# Reviewing mutations in a nanobody against an SCP2 domain

The target is an SCP2 domain-containing protein from a Poribacteria bacterium, and the binder is a nanobody. The site combines an acidic helical surface, neighbouring loops and a patch of nonpolar and aromatic side chains. Every structure and outcome here is a computational prediction, not a measurement.

Target sequence: MLLRYAIPQIMAIFETPEQLYSYMSELFAEIATLPETQEALKSLTLSVQFNYTVPDCTMTLTAANGEYNIIHGVSDNNSVPDVELTMTGDVAYKFWTGELNVMGAITTREIGVNGSLGKVMRLAPLIKTAVRYNRERETGCDS

Starting nanobody: QVQLQESGGGLVQPGGSLRLSCAASGTISLGARMGWYRQAPGKERELVASIRIGNRTKYAESVEGRFTISRDNVKNTLYLQMNSLKPEDTAMYYCRDYASKSWGQGTQVTVSS

In silico complex, binder last:
């Protein structure tokens, strides 16, 4: 067995689906009460399904009525999501830490989009708030 | 719902070693960000070590070089390897899952000659 020789390359940043899910659910739980988040949610009605790979993890963010939730898997009510986004876990990490040129990643197909980009753009204020918070969290002290 | 259970504490002489374990129970695996805290009598609970995505670790200055945090995703267990223990390390040690905001019940470490 020679696969131990020099293969550090398959070190996906999220080693399990639960790591990815908990990372995102913690982020969205922490930003839920921020004024910027509340402002972004005032007229937002949208569902986004994230189809992550490596590891395989499906999550759905549903925003409506001034609130949102994020669940593991597809929506419980069999609703078709407004947008589906497909990316690896490593690309997702870059996305949520603000280290990814999103339009470039869509162009190069690092991010697959099924649905309207116009609808995705309505999420921009919420995403920007989450990314800014997450960058601060990634550099902050764990207390 | 994540329930955390620490084990591996005990009485040890200065310079000794212990390995603490924290196992998650229930149907949910350990989250992306985990930590070990400790609380000595009459003091506030303090961060000892944390581990994040990419196996990135952080240590309190008082334990750096002596303690090692690690995780085993197959066993769904968080570890704290404690070497070169000092009387100052005597405390109740707690495991934390940041996503669920869960704490364990704690395991006592006592370092005494």
């Amino acid at each position: 067995m020679l696969l131990r020789y020099a293969i550090p390359q398959i070190m996906a940043i999220f080693e399990t689906p639960e790591q990815l899910y908990s990372y995102m659910s913690e982020l969205f739980a922490e930003i839920a009460t921020l004024p910027e988040t509340q402002e972004a949610l005032k007229s937002l009605t949208l569902s986004v399904q994230f189809n992550y790979t490596v590891p395989d993890c499906t999550m759905t963010l549903t925003a409506a009525n001034g609130e949102y939730n994020i669940i593991h898997g597809v929506s419980d009510n069999n609703s078709v999501p407004d947008v589906e986004l497909t990316m690896t876990g490593d690309v997702a990490y870059k996305f949520w830490t603000g280290e990814l040129n999103v339009m470039g990643a869509i162009t190069t197909r690092e991010i697959g989009v099924n649905g309207s980009l116009g609808k995705v753009m309505r999420l921009a204020p919420l995403i920007k708030t989450a990314v800014r918070y997450n960058r601060e969290r990634e550099t902050g002290c764990d207390s | 719902q994540v329930q955390l259970q620490e084990s591996g504490g005990g009485l040890v002489q200065p310079g000794g070693s212990l390995r603490l374990s924290c196992a998650a129970s229930g149907t949910i695996s350990l989250g992306a960000r985990m930590g070990w805290y400790r609380q000595a009598p009459g003091k506030e609970r303090e961060l000892v070590a944390s581990i994040r995505i990419g196996n990135r670790t952080k240590y309190a200055e008082s334990v750096e070089g002596r303690f090692t945090i690690s995780r085993d995703n197959v066993k769904n267990t968080l570890y704290l390897q404690m070497n070169s223990l000092k009387p100052e390390d005597t405390a109740m040690y707690y495991c934390r899952d940041y996503a669920s905001k869960s704490w364990g019940q704690g395991t006592q470490v006592t370092v005494s000659s």

Numbering runs sequentially along each chain, without an antibody scheme. Each step mutates the reference, meaning the best design so far, and is compared with it.

## Isoleucine 53 to tryptophan

Isoleucine 53 to tryptophan is predicted to reduce affinity sharply. In the reference, this CDR2 residue rests against the target's Ile13, Phe14 and Tyr23, whereas the variant has no reliable bound pose. The patch welcomes nonpolar groups but probably lacks room for an indole.

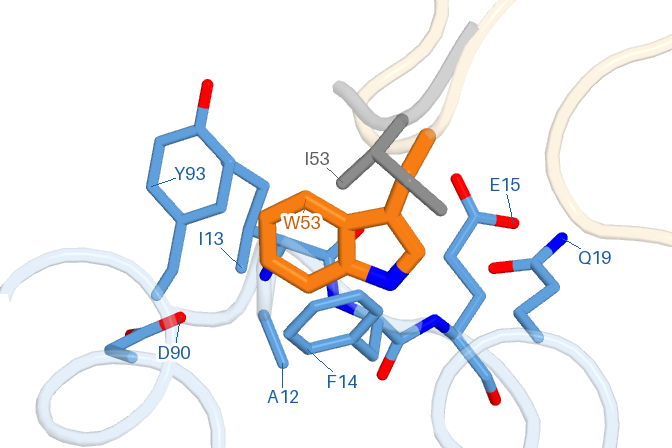
Isoleucine 53 to tryptophan, overlaid on the reference pose near target Ile13, Phe14 and Tyr93, with the old side chain gray, the new one orange and target residues blue. Each close-up shows one of several predicted models, with close polar atoms joined by dashes; the text follows the consensus of the predictions, so the two can differ.

## Alanine 32 to arginine

The alanine 32 to arginine variant shows poorer predicted binding. Ala32 in CDR1 nestles against the target's Gln19 and Tyr23, and its backbone hydrogen bonds to Ser22. With arginine, the binder cannot be placed with confidence. Despite the acidic surroundings, a long side chain may stop the loop from approaching the helix so closely.

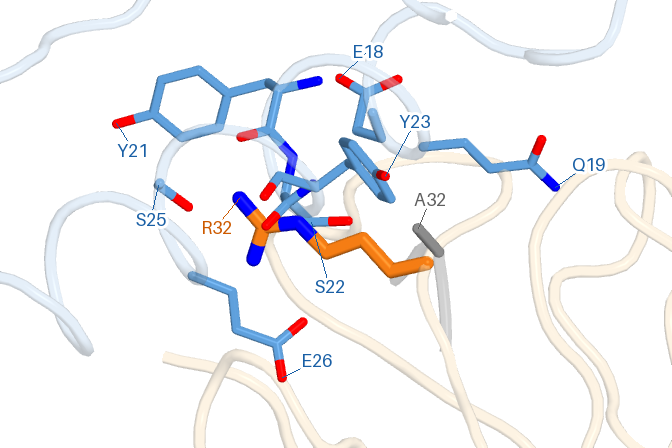
Alanine 32 to arginine, overlaid on the reference pose near target Gln19, Ser22 and Tyr23.

## Arginine 56 to phenylalanine

As a result of arginine 56 to phenylalanine, predicted affinity falls steeply. Arg56 in CDR2 forms a hydrogen bond with the target's Tyr93 and a salt bridge with Glu138. Phenylalanine can supply neither, and no dependable pose emerges. A rigid, uncharged ring seems ill suited to these polar partners.

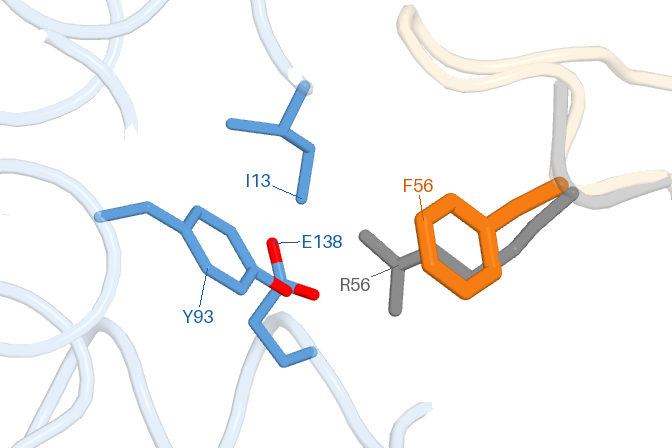
Arginine 56 to phenylalanine, overlaid on the reference pose near target Ile13, Tyr93 and Glu138.

## Isoleucine 53 to leucine

Isoleucine 53 to leucine behaves as a compromised binder in the prediction. The fit against the target's Ile13, Phe14 and Tyr23 gives way to an uncertain pose. Leucine has the same volume as isoleucine but branches farther from the backbone, so shape appears to matter as well as size.

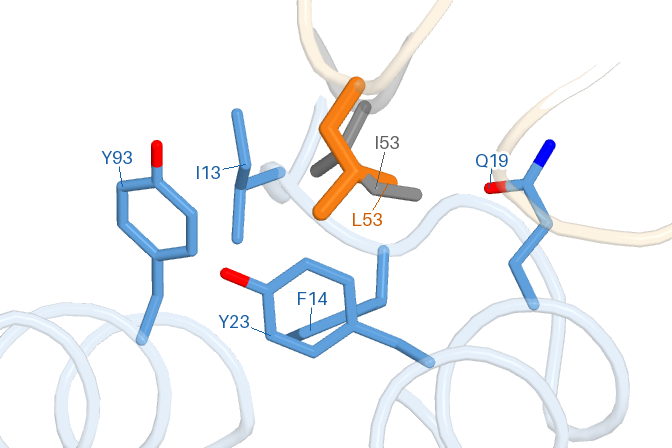
Isoleucine 53 to leucine, beside target Ile13, Phe14 and Tyr23.

## Arginine 52 to methionine

In comparison to the reference, the binder carrying arginine 52 to methionine shows a loss of predicted affinity. Arg52 in CDR2 hydrogen bonds to the backbone of the target's Glu138. Methionine keeps much of the length but has no side-chain donor or charge, which may explain why its binding geometry is unresolved.

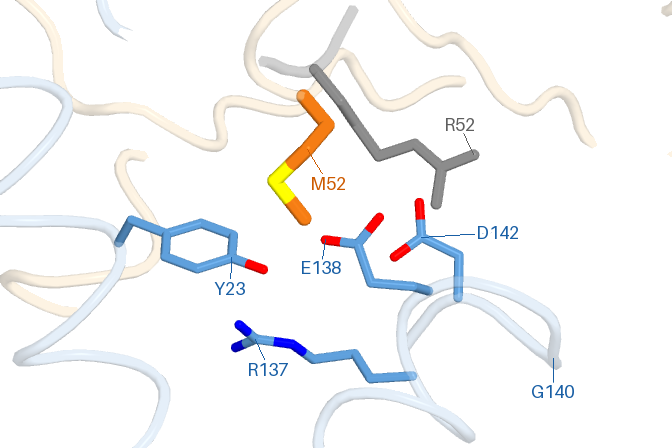
Arginine 52 to methionine, beside target Arg137, Glu138 and Asp142.

## Serine 29 to phenylalanine

With serine 29 to phenylalanine, modelled engagement of the target is reduced. Ser29 in CDR1 lies against the target's Glu18, while the variant finds no convincing pose. A bulky ring plausibly crowds the glutamate without complementing its charge.

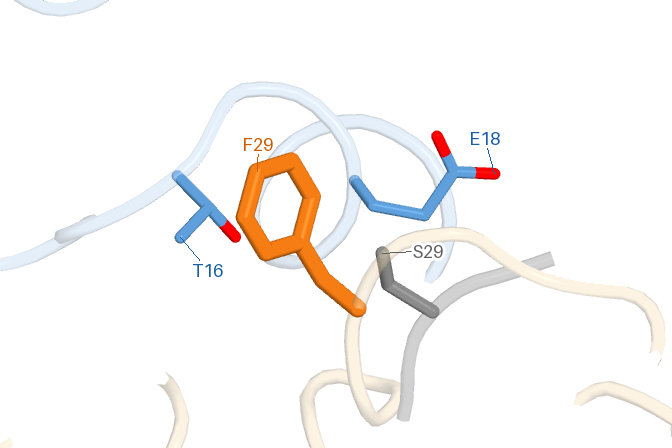
Serine 29 to phenylalanine, beside target Thr16 and Glu18.

## Arginine 52 to threonine

Arginine 52 to threonine is predicted to reduce affinity greatly. The reference's hydrogen bond to the target's Glu138 backbone gives way to a complex that cannot be reliably modelled. Threonine is polar but probably too short. Together with methionine, it suggests that this position needs both reach and a donor.

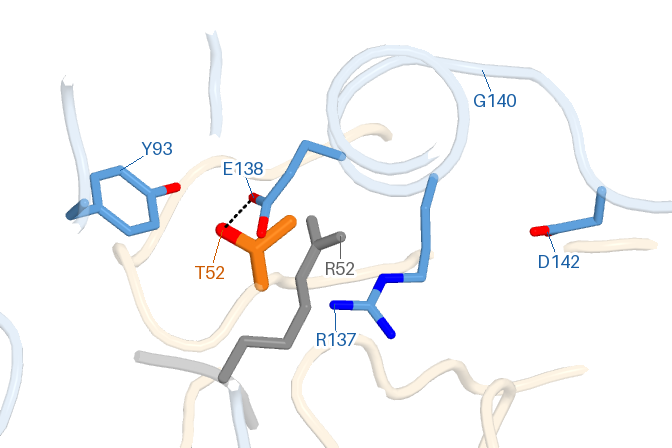
Arginine 52 to threonine, beside target Tyr93, Arg137 and Glu138.

## Isoleucine 53 to proline

The isoleucine 53 to proline variant shows better predicted binding and becomes the reference. Proline keeps the contacts with the target's Ile13, Phe14 and Tyr23 and adds Tyr93. Elsewhere, the binder's Arg33 settles against Tyr23 and Glu26, and its Arg52 gains a salt bridge to Glu138. The compact ring may seat CDR2 more snugly than isoleucine, leucine or tryptophan, while also restraining the backbone.

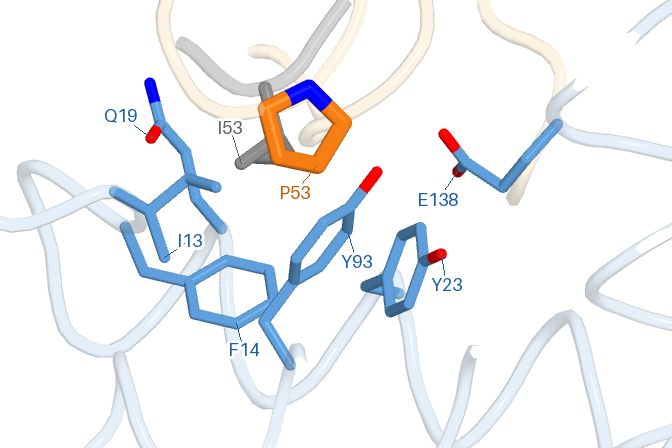
Isoleucine 53 to proline, beside target Ile13, Phe14, Tyr23 and Tyr93.

## Threonine 27 to isoleucine

With threonine 27 to isoleucine, predicted affinity holds, and the reference stays. Neither side chain at this CDR1 position makes lasting contact with the target. The binder's Arg71 gains a salt bridge to Glu15 and its Tyr98 meets Asp142, but these additions bring no clear benefit.

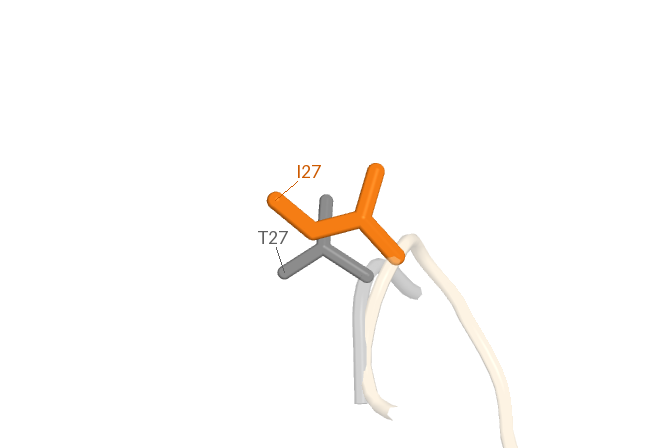
Threonine 27 to isoleucine, with no target residue close enough to draw.

## Serine 29 to glycine

Serine 29 to glycine behaves as an improved binder in the prediction and is carried forward alongside Pro53. Where serine leaned on the target's Glu18, glycine only grazes it, and the binder's framework Arg71 forms a salt bridge with Glu15. That bridge came without benefit in the previous step, so it is an incomplete explanation. Given the phenylalanine result, less bulk or more backbone freedom may help CDR1 settle.

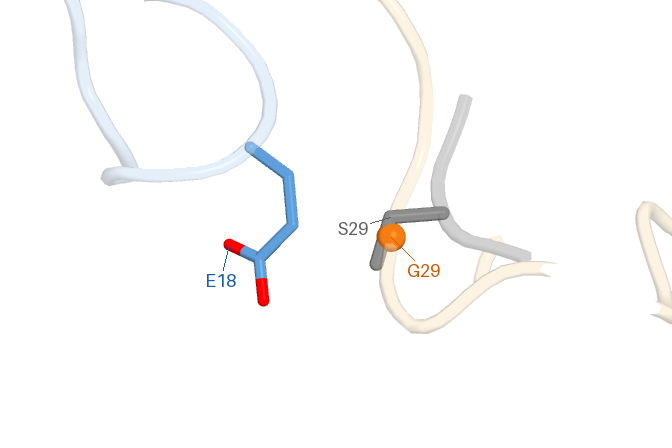
Serine 29 to glycine, beside target Glu18.

## Arginine 56 to lysine

The binder carrying arginine 56 to lysine shows essentially no change in predicted affinity, and arginine stays. Arginine lies against and hydrogen bonds to the target's Tyr93 and pairs with Glu138, whereas lysine merely brushes Ile13 and Tyr93. The binder's Arg52 also loses its hydrogen bond to the Glu138 backbone. Since lysine is tolerated and phenylalanine is not, a flexible, positive side chain may matter more than these particular bonds.

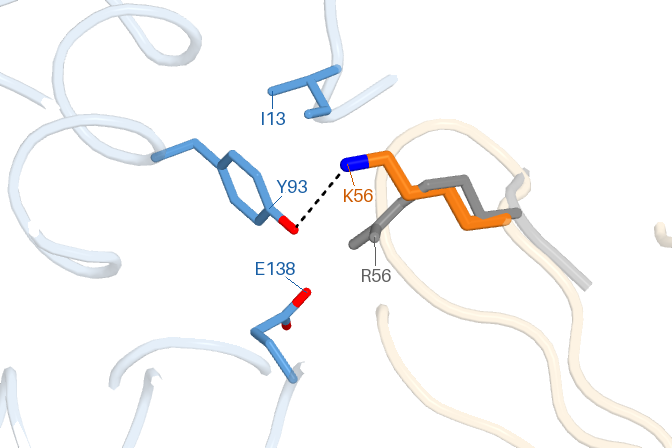
Arginine 56 to lysine, beside target Ile13, Tyr93 and Glu138.

## Threonine 27 to isoleucine, with Gly29 present

On the updated reference, threonine 27 to isoleucine leaves modelled engagement comparable and is not adopted. Again neither residue holds a contact with the target, which suggests that the position lies outside the working interface.

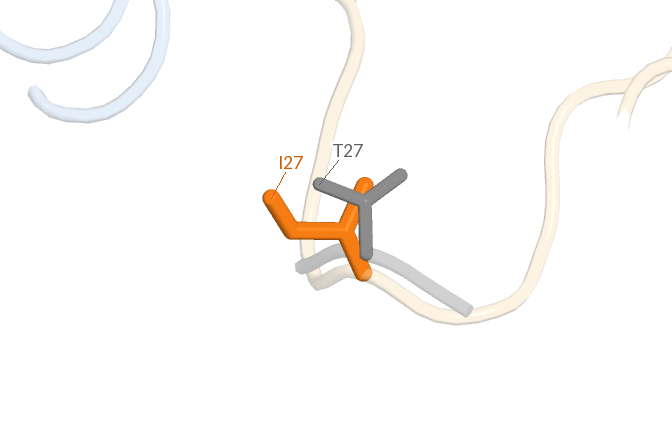
Threonine 27 to isoleucine in the Gly29 background, with no target residue within drawing range.

## Glycine 31 to serine

Glycine 31 to serine is predicted to enhance affinity and joins Pro53 and Gly29 in the reference. Both residues at this CDR1 position only skim the target's Gln19 and Ser22, so the contacts do not explain the gain. Serine might steady the loop at little cost in space.

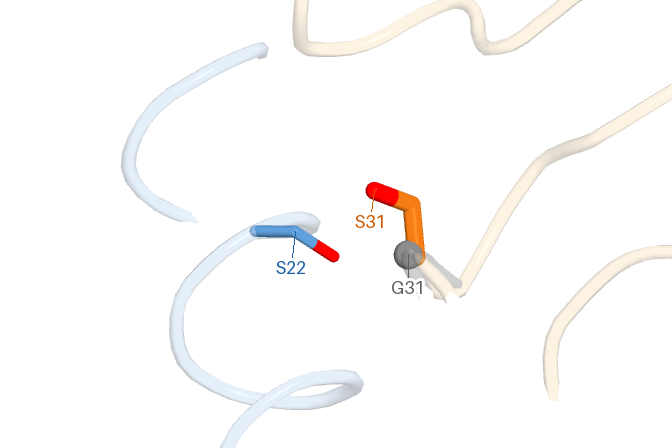
Glycine 31 to serine, beside target Ser22.

## Serine 31 to arginine

The serine 31 to arginine variant shows much poorer predicted binding. Serine sits lightly beside the target's Gln19 and Ser22, but arginine leaves the binder without a credible pose. As at position 32, there is probably too little room for a long side chain.

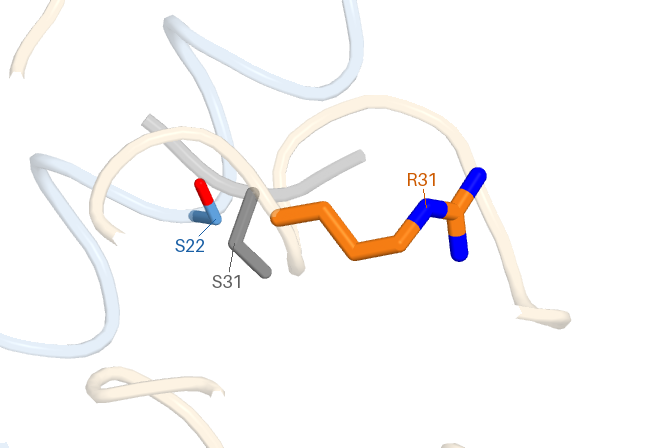
Serine 31 to arginine, overlaid on the reference pose near target Ser22.

## Asparagine 55 to glutamine

As a result of asparagine 55 to glutamine, predicted affinity decreases. Both amides at this CDR2 position hydrogen bond to the target's Glu15, so no lost contact accounts for the result. Glutamine's extra methylene may make the same bond more costly to hold in place.

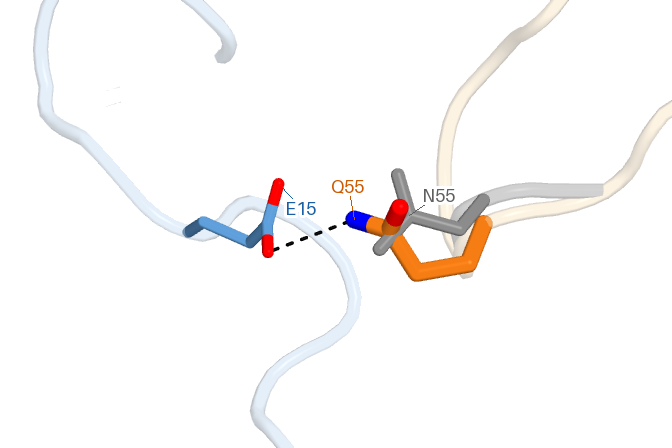
Asparagine 55 to glutamine, beside target Glu15.

## Leucine 30 to arginine

Leucine 30 to arginine behaves as a severely compromised binder in the prediction. Leu30 in CDR1 has only glancing contact with the target's Thr16, Glu18 and Gln19. Arginine presses against Glu18, and its backbone hydrogen bonds to that of Gln19. The binder's Arg33 gains a salt bridge to Glu30, while its Arg71 loses the one to Glu15. This exchange may reflect an unfavorable shift of the binder, and it shows that new contacts need not mean a better design.

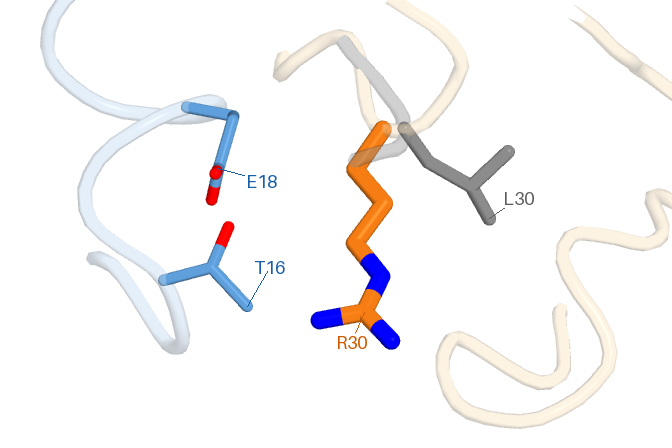
Leucine 30 to arginine, beside target Thr16 and Glu18.

## Tyrosine 98 to phenylalanine

The binder carrying tyrosine 98 to phenylalanine shows about the same predicted affinity, and the reference stands. Tyr98 in CDR3 makes marginal contact with the target's Glu26. Phenylalanine instead lies against Asp142, as does the binder's framework Leu47. The hydroxyl appears dispensable, and nonpolar contact with an aspartate seems to add little.

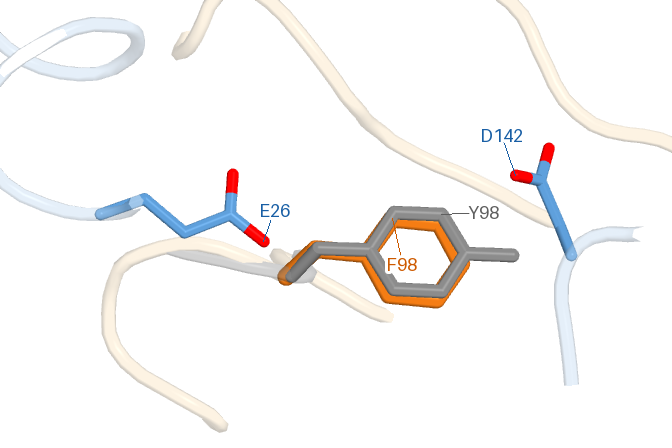
Tyrosine 98 to phenylalanine, beside target Glu26 and Asp142.

## The resulting design

The best design combines isoleucine 53 to proline, serine 29 to glycine and glycine 31 to serine. It is predicted to bind far better than the starting nanobody, with a confidently modelled interface.

Final nanobody: QVQLQESGGGLVQPGGSLRLSCAASGTIGLSARMGWYRQAPGKERELVASIRPGNRTKYAESVEGRFTISRDNVKNTLYLQMNSLKPEDTAMYYCRDYASKSWGQGTQVTVSS

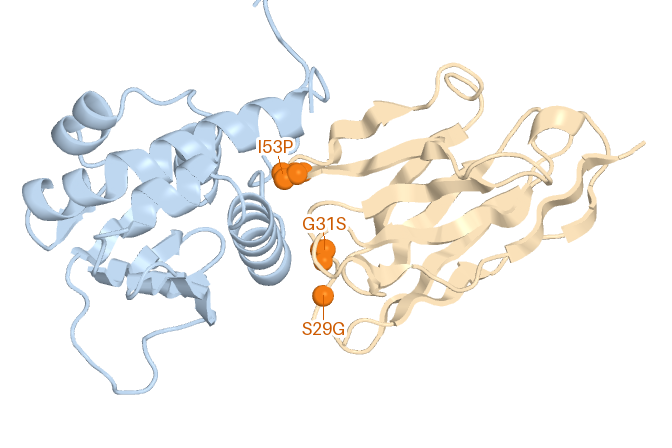
The whole final complex, with the target pale blue, the binder pale orange and side chains that differ from the start as orange spheres.

## What this target wants from a binder

In CDR2, the predictions favor a compact proline at position 53 against the target's Ile13, Phe14, Tyr23 and Tyr93. Around it, they favor Arg52 reaching to Glu138, a positive arginine or lysine at 56, and the short amide of Asn55 at Glu15. In CDR1 they favor small residues along the target helix: Gly29, Ser31 and Ala32.

Several unmutated binder positions also support the modelled interface. Ile28 meets Glu18, Arg33 pairs with Glu26, Gly54 bonds backbone to backbone with Ile13, and Ala99 rests on Ser22 and Glu26. From the framework, Arg71 pairs with Glu15, and Asn73 hydrogen bonds to Glu15 and Gln19.

The predictions argue against tryptophan or leucine at 53, phenylalanine at 29, glutamine at 55, and uncharged replacements at 52 or 56. Although the site is acidic, they also disfavor arginine at 30, 31 and 32, where fit appears to count for more than charge.